Substitutions in a minibinder against a Gemmatimonadota response regulatory domain

The target was the response regulatory domain-containing protein from Gemmatimonadota bacterium.

Target sequence: MANLLMIDDNPQTQKYLERIIRLRTKHVLDFAGDGAEGIEKMVAQRPDFIFLDLFLPGTDGFEFFAILRDHPATHNIPIAIHTAVPLDDVTQIRLRRIAYDALVEFPIEASELTRIIDNALKRNTSQTRKWVPPSV

Starting binder sequence: SKEEERQRKIAAGLKILRALSKEYMPYEKQYFALLKERKETGDLNPPEINKKLRKVGAVLEKIPNKKAKVIYKLLDLMAQ

A model of the two together, with the target as the first chain:
């Protein structure tokens, strides 16, 4: 059981993911409709896995990703980039330059989605320790 | 209490972050509208459109830096 956070303002995508997670896993899924709500949710409860839409209203998704990867509290959280639309060439080039943990293109088969989540959670547990704040 | 102070800092930071996001959206729309207008002119260097692009662009450069600083501070509070 892991705490998943989806940062995406599209209710159809949210409903699609919610159905898969509820029916196929024991994970808990929460949603944020923009970057500010995403931060609010993270601060309230650190997620074990993030689904990130790069095209959020009022937020540069690539900049948001970069901050999460840079900050000690969040740099080890697996992040899947997700999309329901074909990405243009410029976006694909930018995407190749960041170290996301998975790319999820909807529609996606439920078993493939659960495998992506579980593999990312396994890699984080076996390859990196959980972040611990430095002693003061 | 320390937890009440932490929660006040989180709320203040989120308020600033939401305000910056609201400020950013109309400038972003204006910037892309100006780029489209410039493309439609066929002029490689239209002075009036470029002046507007520089003005709007300066705002768009400052807001993401401010947002990044606020987000980073909020994540610091996550670890406490």

All structures and outcomes below were predicted by computation, and none was measured experimentally.

1. The first variant combined L14V, K67V and Y72E. Binder L14 had packed against target E40, K67 had hydrogen-bonded to target G58 and T59, and Y72 had touched target H71. When these substitutions were introduced, predicted binding was essentially unchanged, and the starting sequence remained the working design. V14 and E72 kept their partners while V67 had none, suggesting that the original side chains were replaceable.

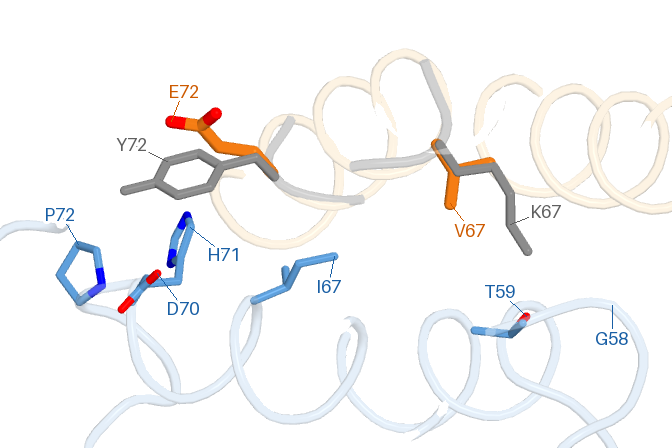
Binder Y72E and K67V near target G58, T59 and H71, with old side chains gray, new ones orange and target residues blue. Dashes in these pictures mark polar contacts in a single prediction; only those that persist from model to model count as bonds in the text.

2. L74Y replaced a leucine that lay against target I39. The predicted binding outlook was strongly negative, and the variant was dropped. No reliable bound arrangement emerged, possibly because tyrosine was too bulky or polar for this hydrophobic spot.

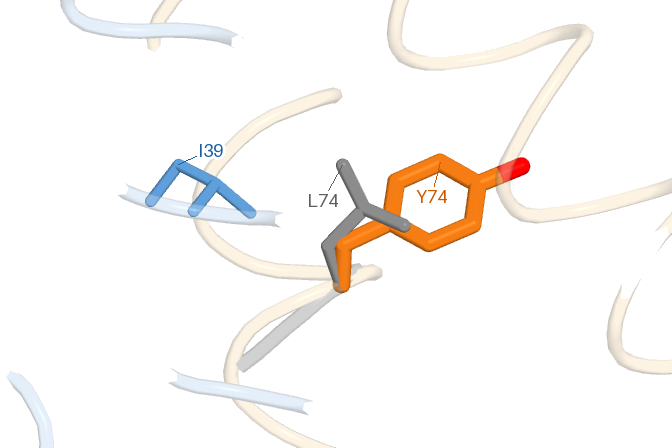
Binder L74Y beside target I39.

3. L14Y, K67T and D76F changed binder residues that contacted target E40, G58/T59 and H71, respectively. With them, the modelled binder appeared to bind far less tightly and was discarded. Its placement was too uncertain to implicate any one substitution.

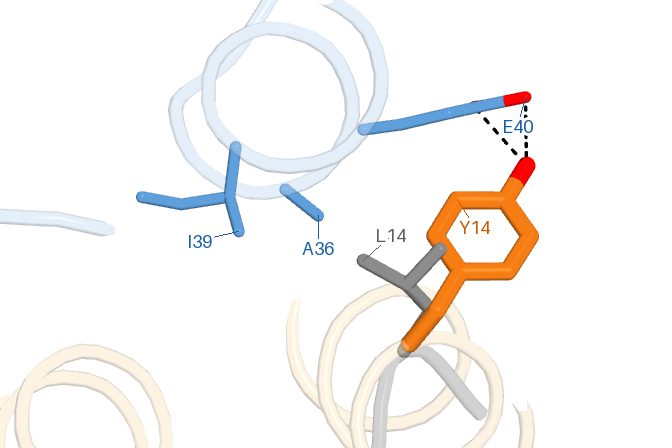
Binder L14Y near target A36, I39 and E40.

4. L17R, K67Q and L74V came together. Binder L17 had packed against target A36 and I39, L74 against I39, and K67 had bonded to G58 and T59. With these in place, the binder was predicted to underperform the working design severely. No dependable complex was obtained; putting a charge against hydrophobic I39 was one plausible cause.

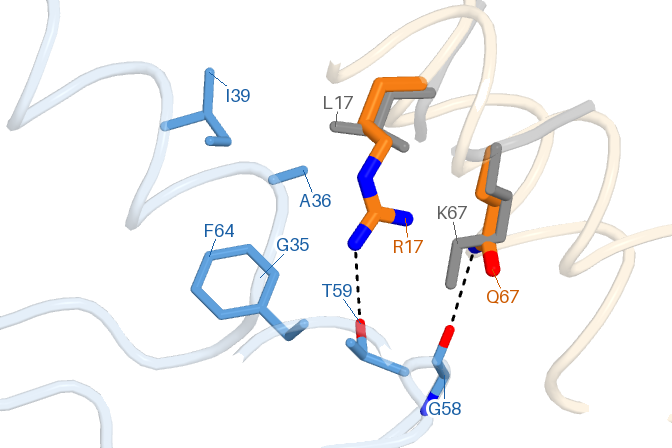
Binder L17R and K67Q near target A36, I39, G58 and T59.

5. K67S and D76T altered the hydrogen-bonding partners of target G58/T59 and H71, while M78D replaced a methionine resting on target M42, V43, R46 and T74. When they were introduced, predicted binding was greatly weakened. The model could not settle on a docking position. Aspartate may have suited the methionine's largely nonpolar site poorly, but it was not tried alone.

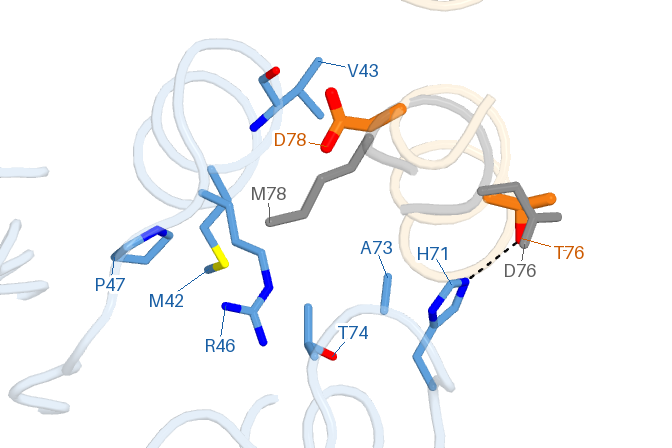
Binder M78D and D76T near target M42, V43, R46 and H71.

6. E28Q changed a glutamate that had no persistent target contact. The predicted outlook was positive, and this became the working design. Q28 hydrogen-bonded to the backbone of target L56, G58 and T59 and packed against P57, while binder S21 and Y24 also engaged this loop. The likely reason was that an amide can donate hydrogen bonds to backbone carbonyls, which a charged carboxylate cannot.

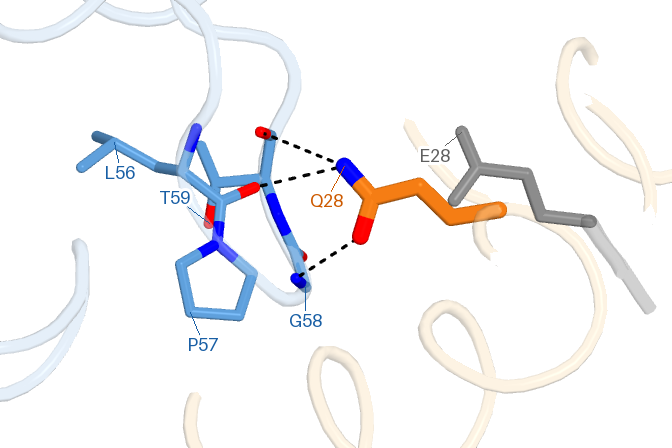
Binder E28Q beside target L56, P57, G58 and T59.

7. K67Q, A68G and Y72A changed residues touching the target's G58 backbone, I67 and H71, respectively. With them, the binder appeared to bind more tightly in the model, and all were carried forward. Q67 and A72 kept their backbone-mediated hydrogen bonds, G68 only grazed I67, and binder S21 and P64 made new contacts with target G58 and D60. A closer fit to this loop may have helped, though no single substitution could be credited.

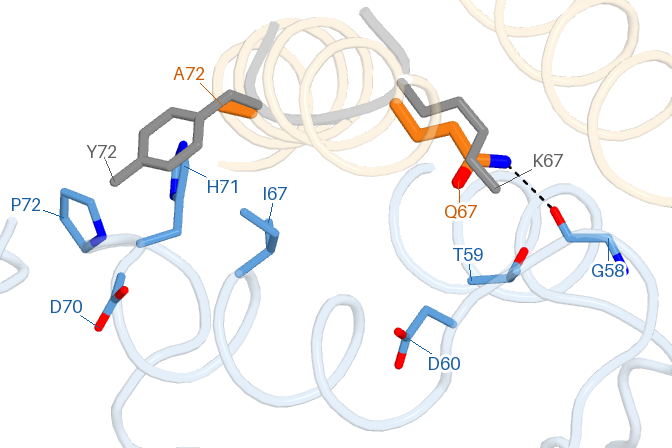
Binder Y72A and K67Q near target G58, T59 and H71.

8. Y24L, Q67F and D76E were tried next. Binder Y24 had lain on target G58 and T59, while Q67 and D76 had hydrogen-bonded to target G58 and H71. With these in place, the binder fell far short of the working design in prediction. L24 kept its partners, F67 packed on T59, and E76 hardly reached H71. Both bonds were lost, but position 67 had tolerated that in variant 1, so the cause remained unclear.

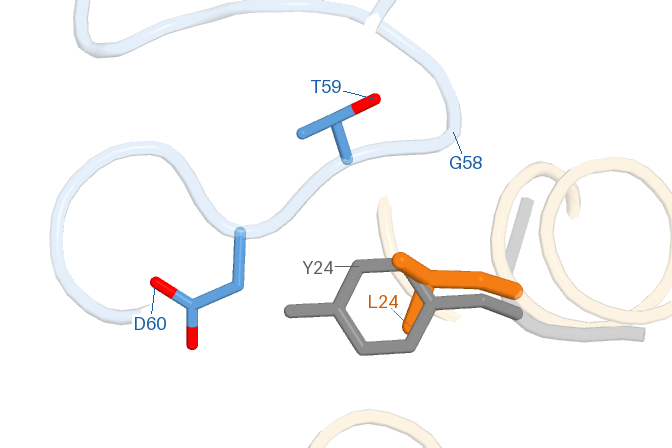
Binder Y24L near target G58, T59 and D60.

9. L14Y was tried alone, replacing the leucine against target E40. When it was introduced, predicted binding weakened, so leucine stayed. Y14 packed on target I39 and E40 and bonded to the E40 backbone, while binder P64 lost target D60. The large ring may have shifted the binder, offsetting its added contacts.

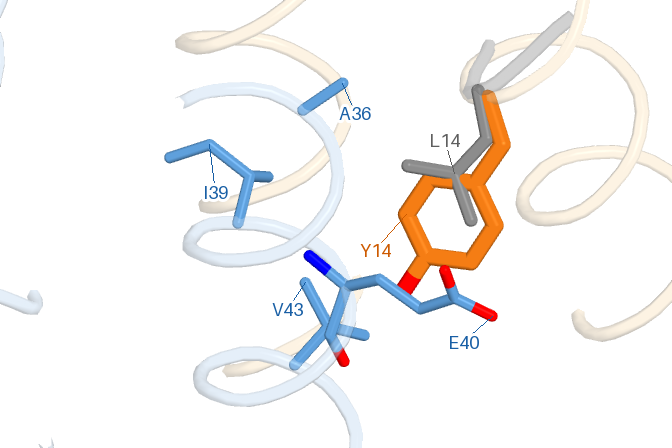
Binder L14Y near target I39, E40 and V43.

10. I10V, L14N and Q28S shortened or altered the side chains contacting target V43, E40 and the L56/G58 backbone, respectively. The predicted outlook was negative, and none was kept. V10 retained V43 and N14 bonded to target A36, but S28 lost the loop, probably being too short. Binder R18 also switched its salt bridge from target E40 to D34, so the responsibility may have been shared.

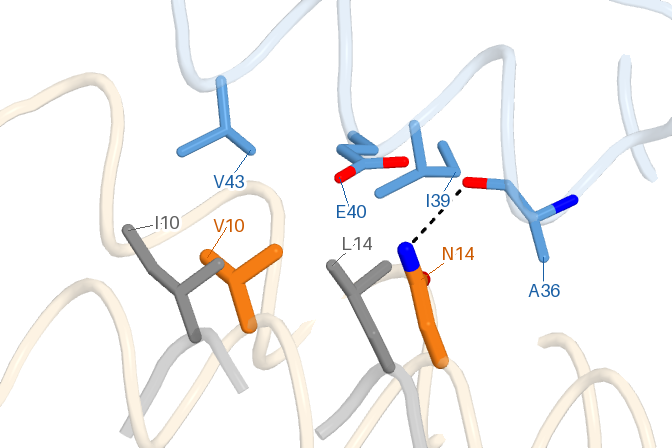
Binder L14N and I10V near target A36, E40 and V43.

11. L17M, R18K and M78Q were combined. Binder L17 had packed on target A36 and I39, R18 had paired with E40, and M78 had covered M42, V43 and R46. The modelled binder appeared to bind much less tightly and was set aside. K18 kept the salt bridge, but M17 retained only A36 and Q78 only V43, pointing to lost hydrophobic packing.

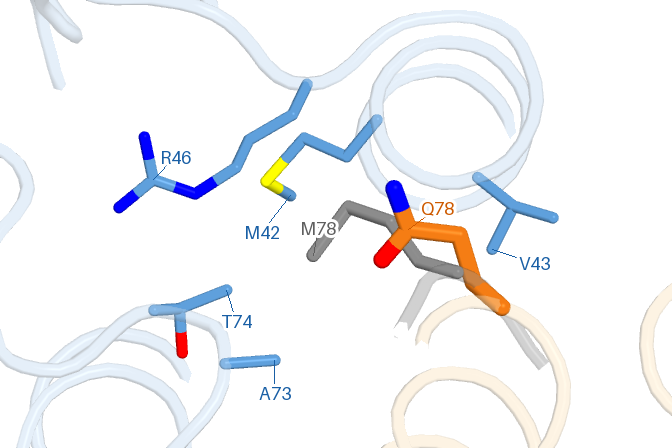
Binder M78Q near target M42, V43 and R46.

12. R18K, P64G and G68A changed the salt-bridge partner of target E40, a proline against target D60 and E63, and the glycine near target I67. With these in place, the binder was predicted to outperform the working design and replaced it. K18 held E40, G64 made no lasting contact, and A68 restored packing on I67. Binder L14 also reached target I39, and Q67 bonded to T59. Alanine's packing and helix preference may have contributed, but its effect was not isolated.

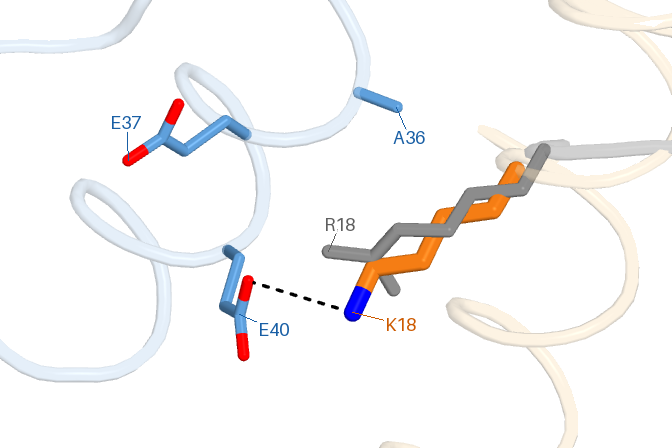
Binder R18K near target A36, E37 and E40.

13. D76H replaced the aspartate hydrogen-bonded to target H71. When it was introduced, predicted binding was essentially unchanged, and D76 was retained. H76 scarcely touched H71, implying that the bond contributed little.

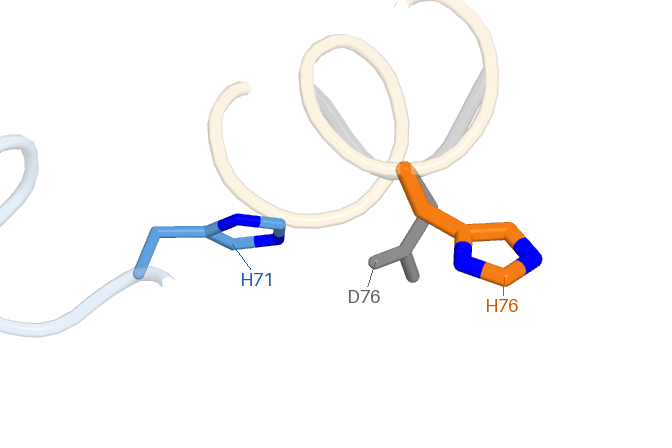
Binder D76H beside target H71.

14. I71F enlarged a binder residue nestled against target I39, F64 and I67. The predicted outlook was negative, so isoleucine stayed. F71 touched the same residues, but binder L14 lost I39 and other contacts rearranged. The pocket probably accommodated a branched aliphatic side chain better than a ring.

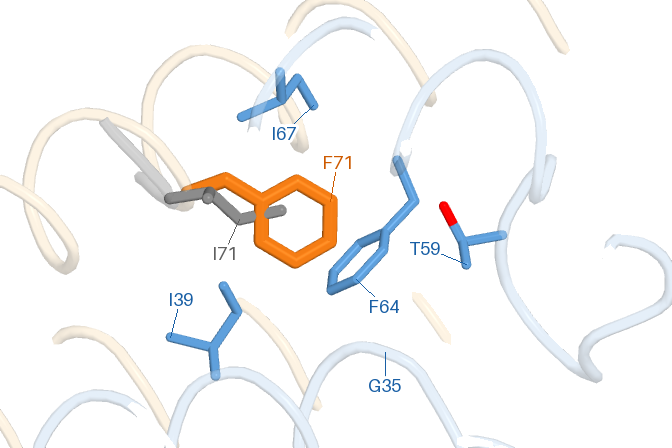
Binder I71F among target I39, F64 and I67.

15. Y24D, A72D and L74A changed residues contacting target G58/T59, H71 and I39, respectively. With them, the modelled binder appeared to bind far less tightly and was dropped. D24 lost T59, D72 kept the backbone bond to H71, and A74 only brushed I39 and V43. Reduced packing at 24 and 74 was the likelier cause, since position 72 had accepted an acid before.

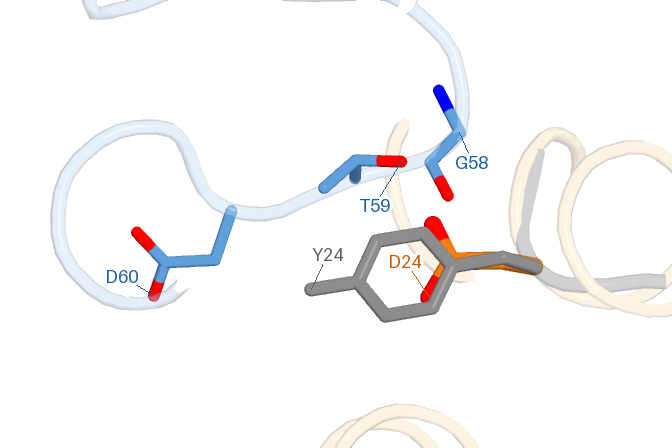
Binder Y24D near target G58, T59 and D60.

16. K18R restored arginine at the salt bridge with target E40. With it in place, the binder was predicted to match the working design, which kept lysine. R18 formed the same bridge, suggesting that either cation served and that R18K had not driven the gain in variant 12.

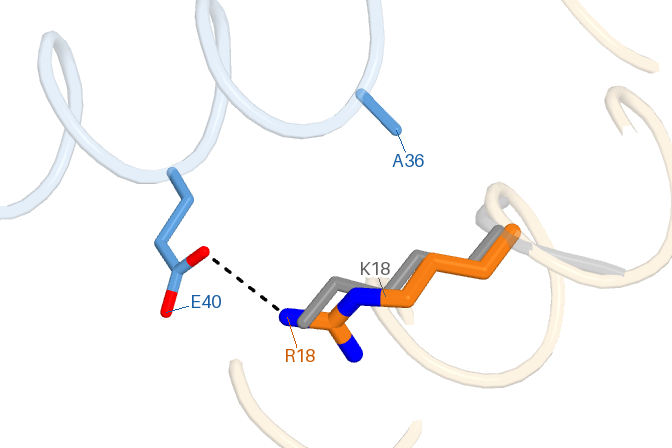
Binder K18R near target A36 and E40.

17. M25N, Q28Y and L74F replaced residues contacting target P57, the L56/G58/T59 backbone and I39, respectively. When they were introduced, predicted binding weakened sharply. N25 bonded to target G58 and F74 packed on I39 and V43, but Y28 merely skimmed F55, and binder K18 lost E40. Losing glutamine's loop bonds probably hurt, and the ring at 74 may have too.

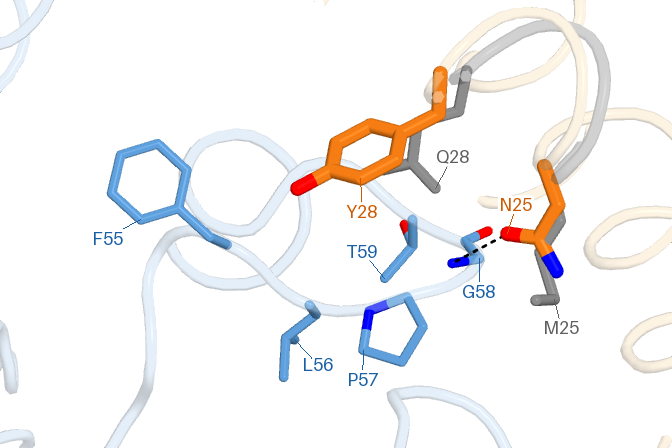
Binder Q28Y and M25N near target F55, P57 and G58.

18. A68S added a hydroxyl to the alanine against target I67. The predicted outlook was neutral, and alanine stayed. S68 packed on the same residue, suggesting that either small side chain fitted.

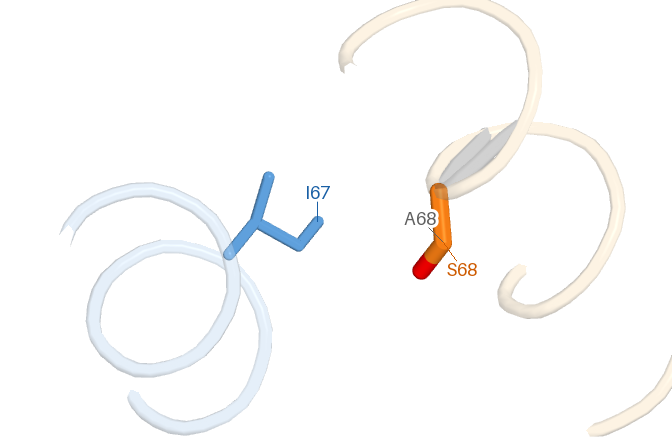
Binder A68S beside target I67.

The best design was variant 12, predicted to bind far better than the start. It carried R18K, E28Q, P64G, K67Q and Y72A.

Final binder sequence: SKEEERQRKIAAGLKILKALSKEYMPYQKQYFALLKERKETGDLNPPEINKKLRKVGAVLEKIGNKQAKVIAKLLDLMAQ

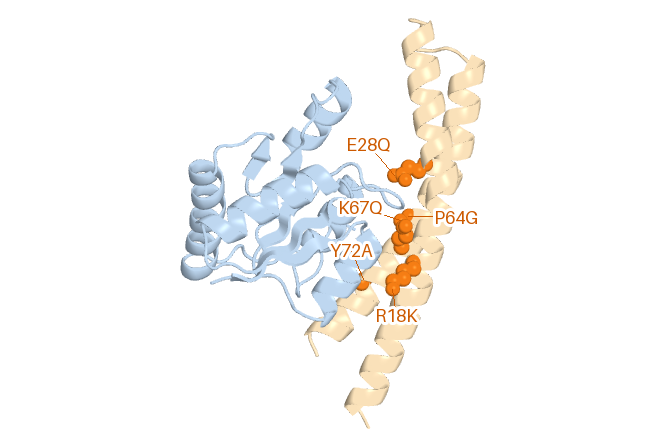
The final complex, with the target pale blue, the binder pale orange and side chains that differ from the start as orange spheres.

Overall, the predictions favored aliphatic side chains over the target's helical patch of A36, I39, M42, V43, F64 and I67, supplied by binder I10, L14, L17, I71, L74 and M78. On the target's L56–T59 loop they favored glutamine at binder position 28, the clearest single gain, with Y24, M25 and Q67 alongside. Lysine or arginine at 18 paired with target E40, alanine or serine suited 68, and positions 72 and 76 near target H71 tolerated some change. The predictions disfavored aromatic rings at 14, 71 and 74. On the weaker evidence of combined substitutions, they also disfavored shrinking L74, replacing Y24 or Q28, and putting polar or charged residues at 17 or 78.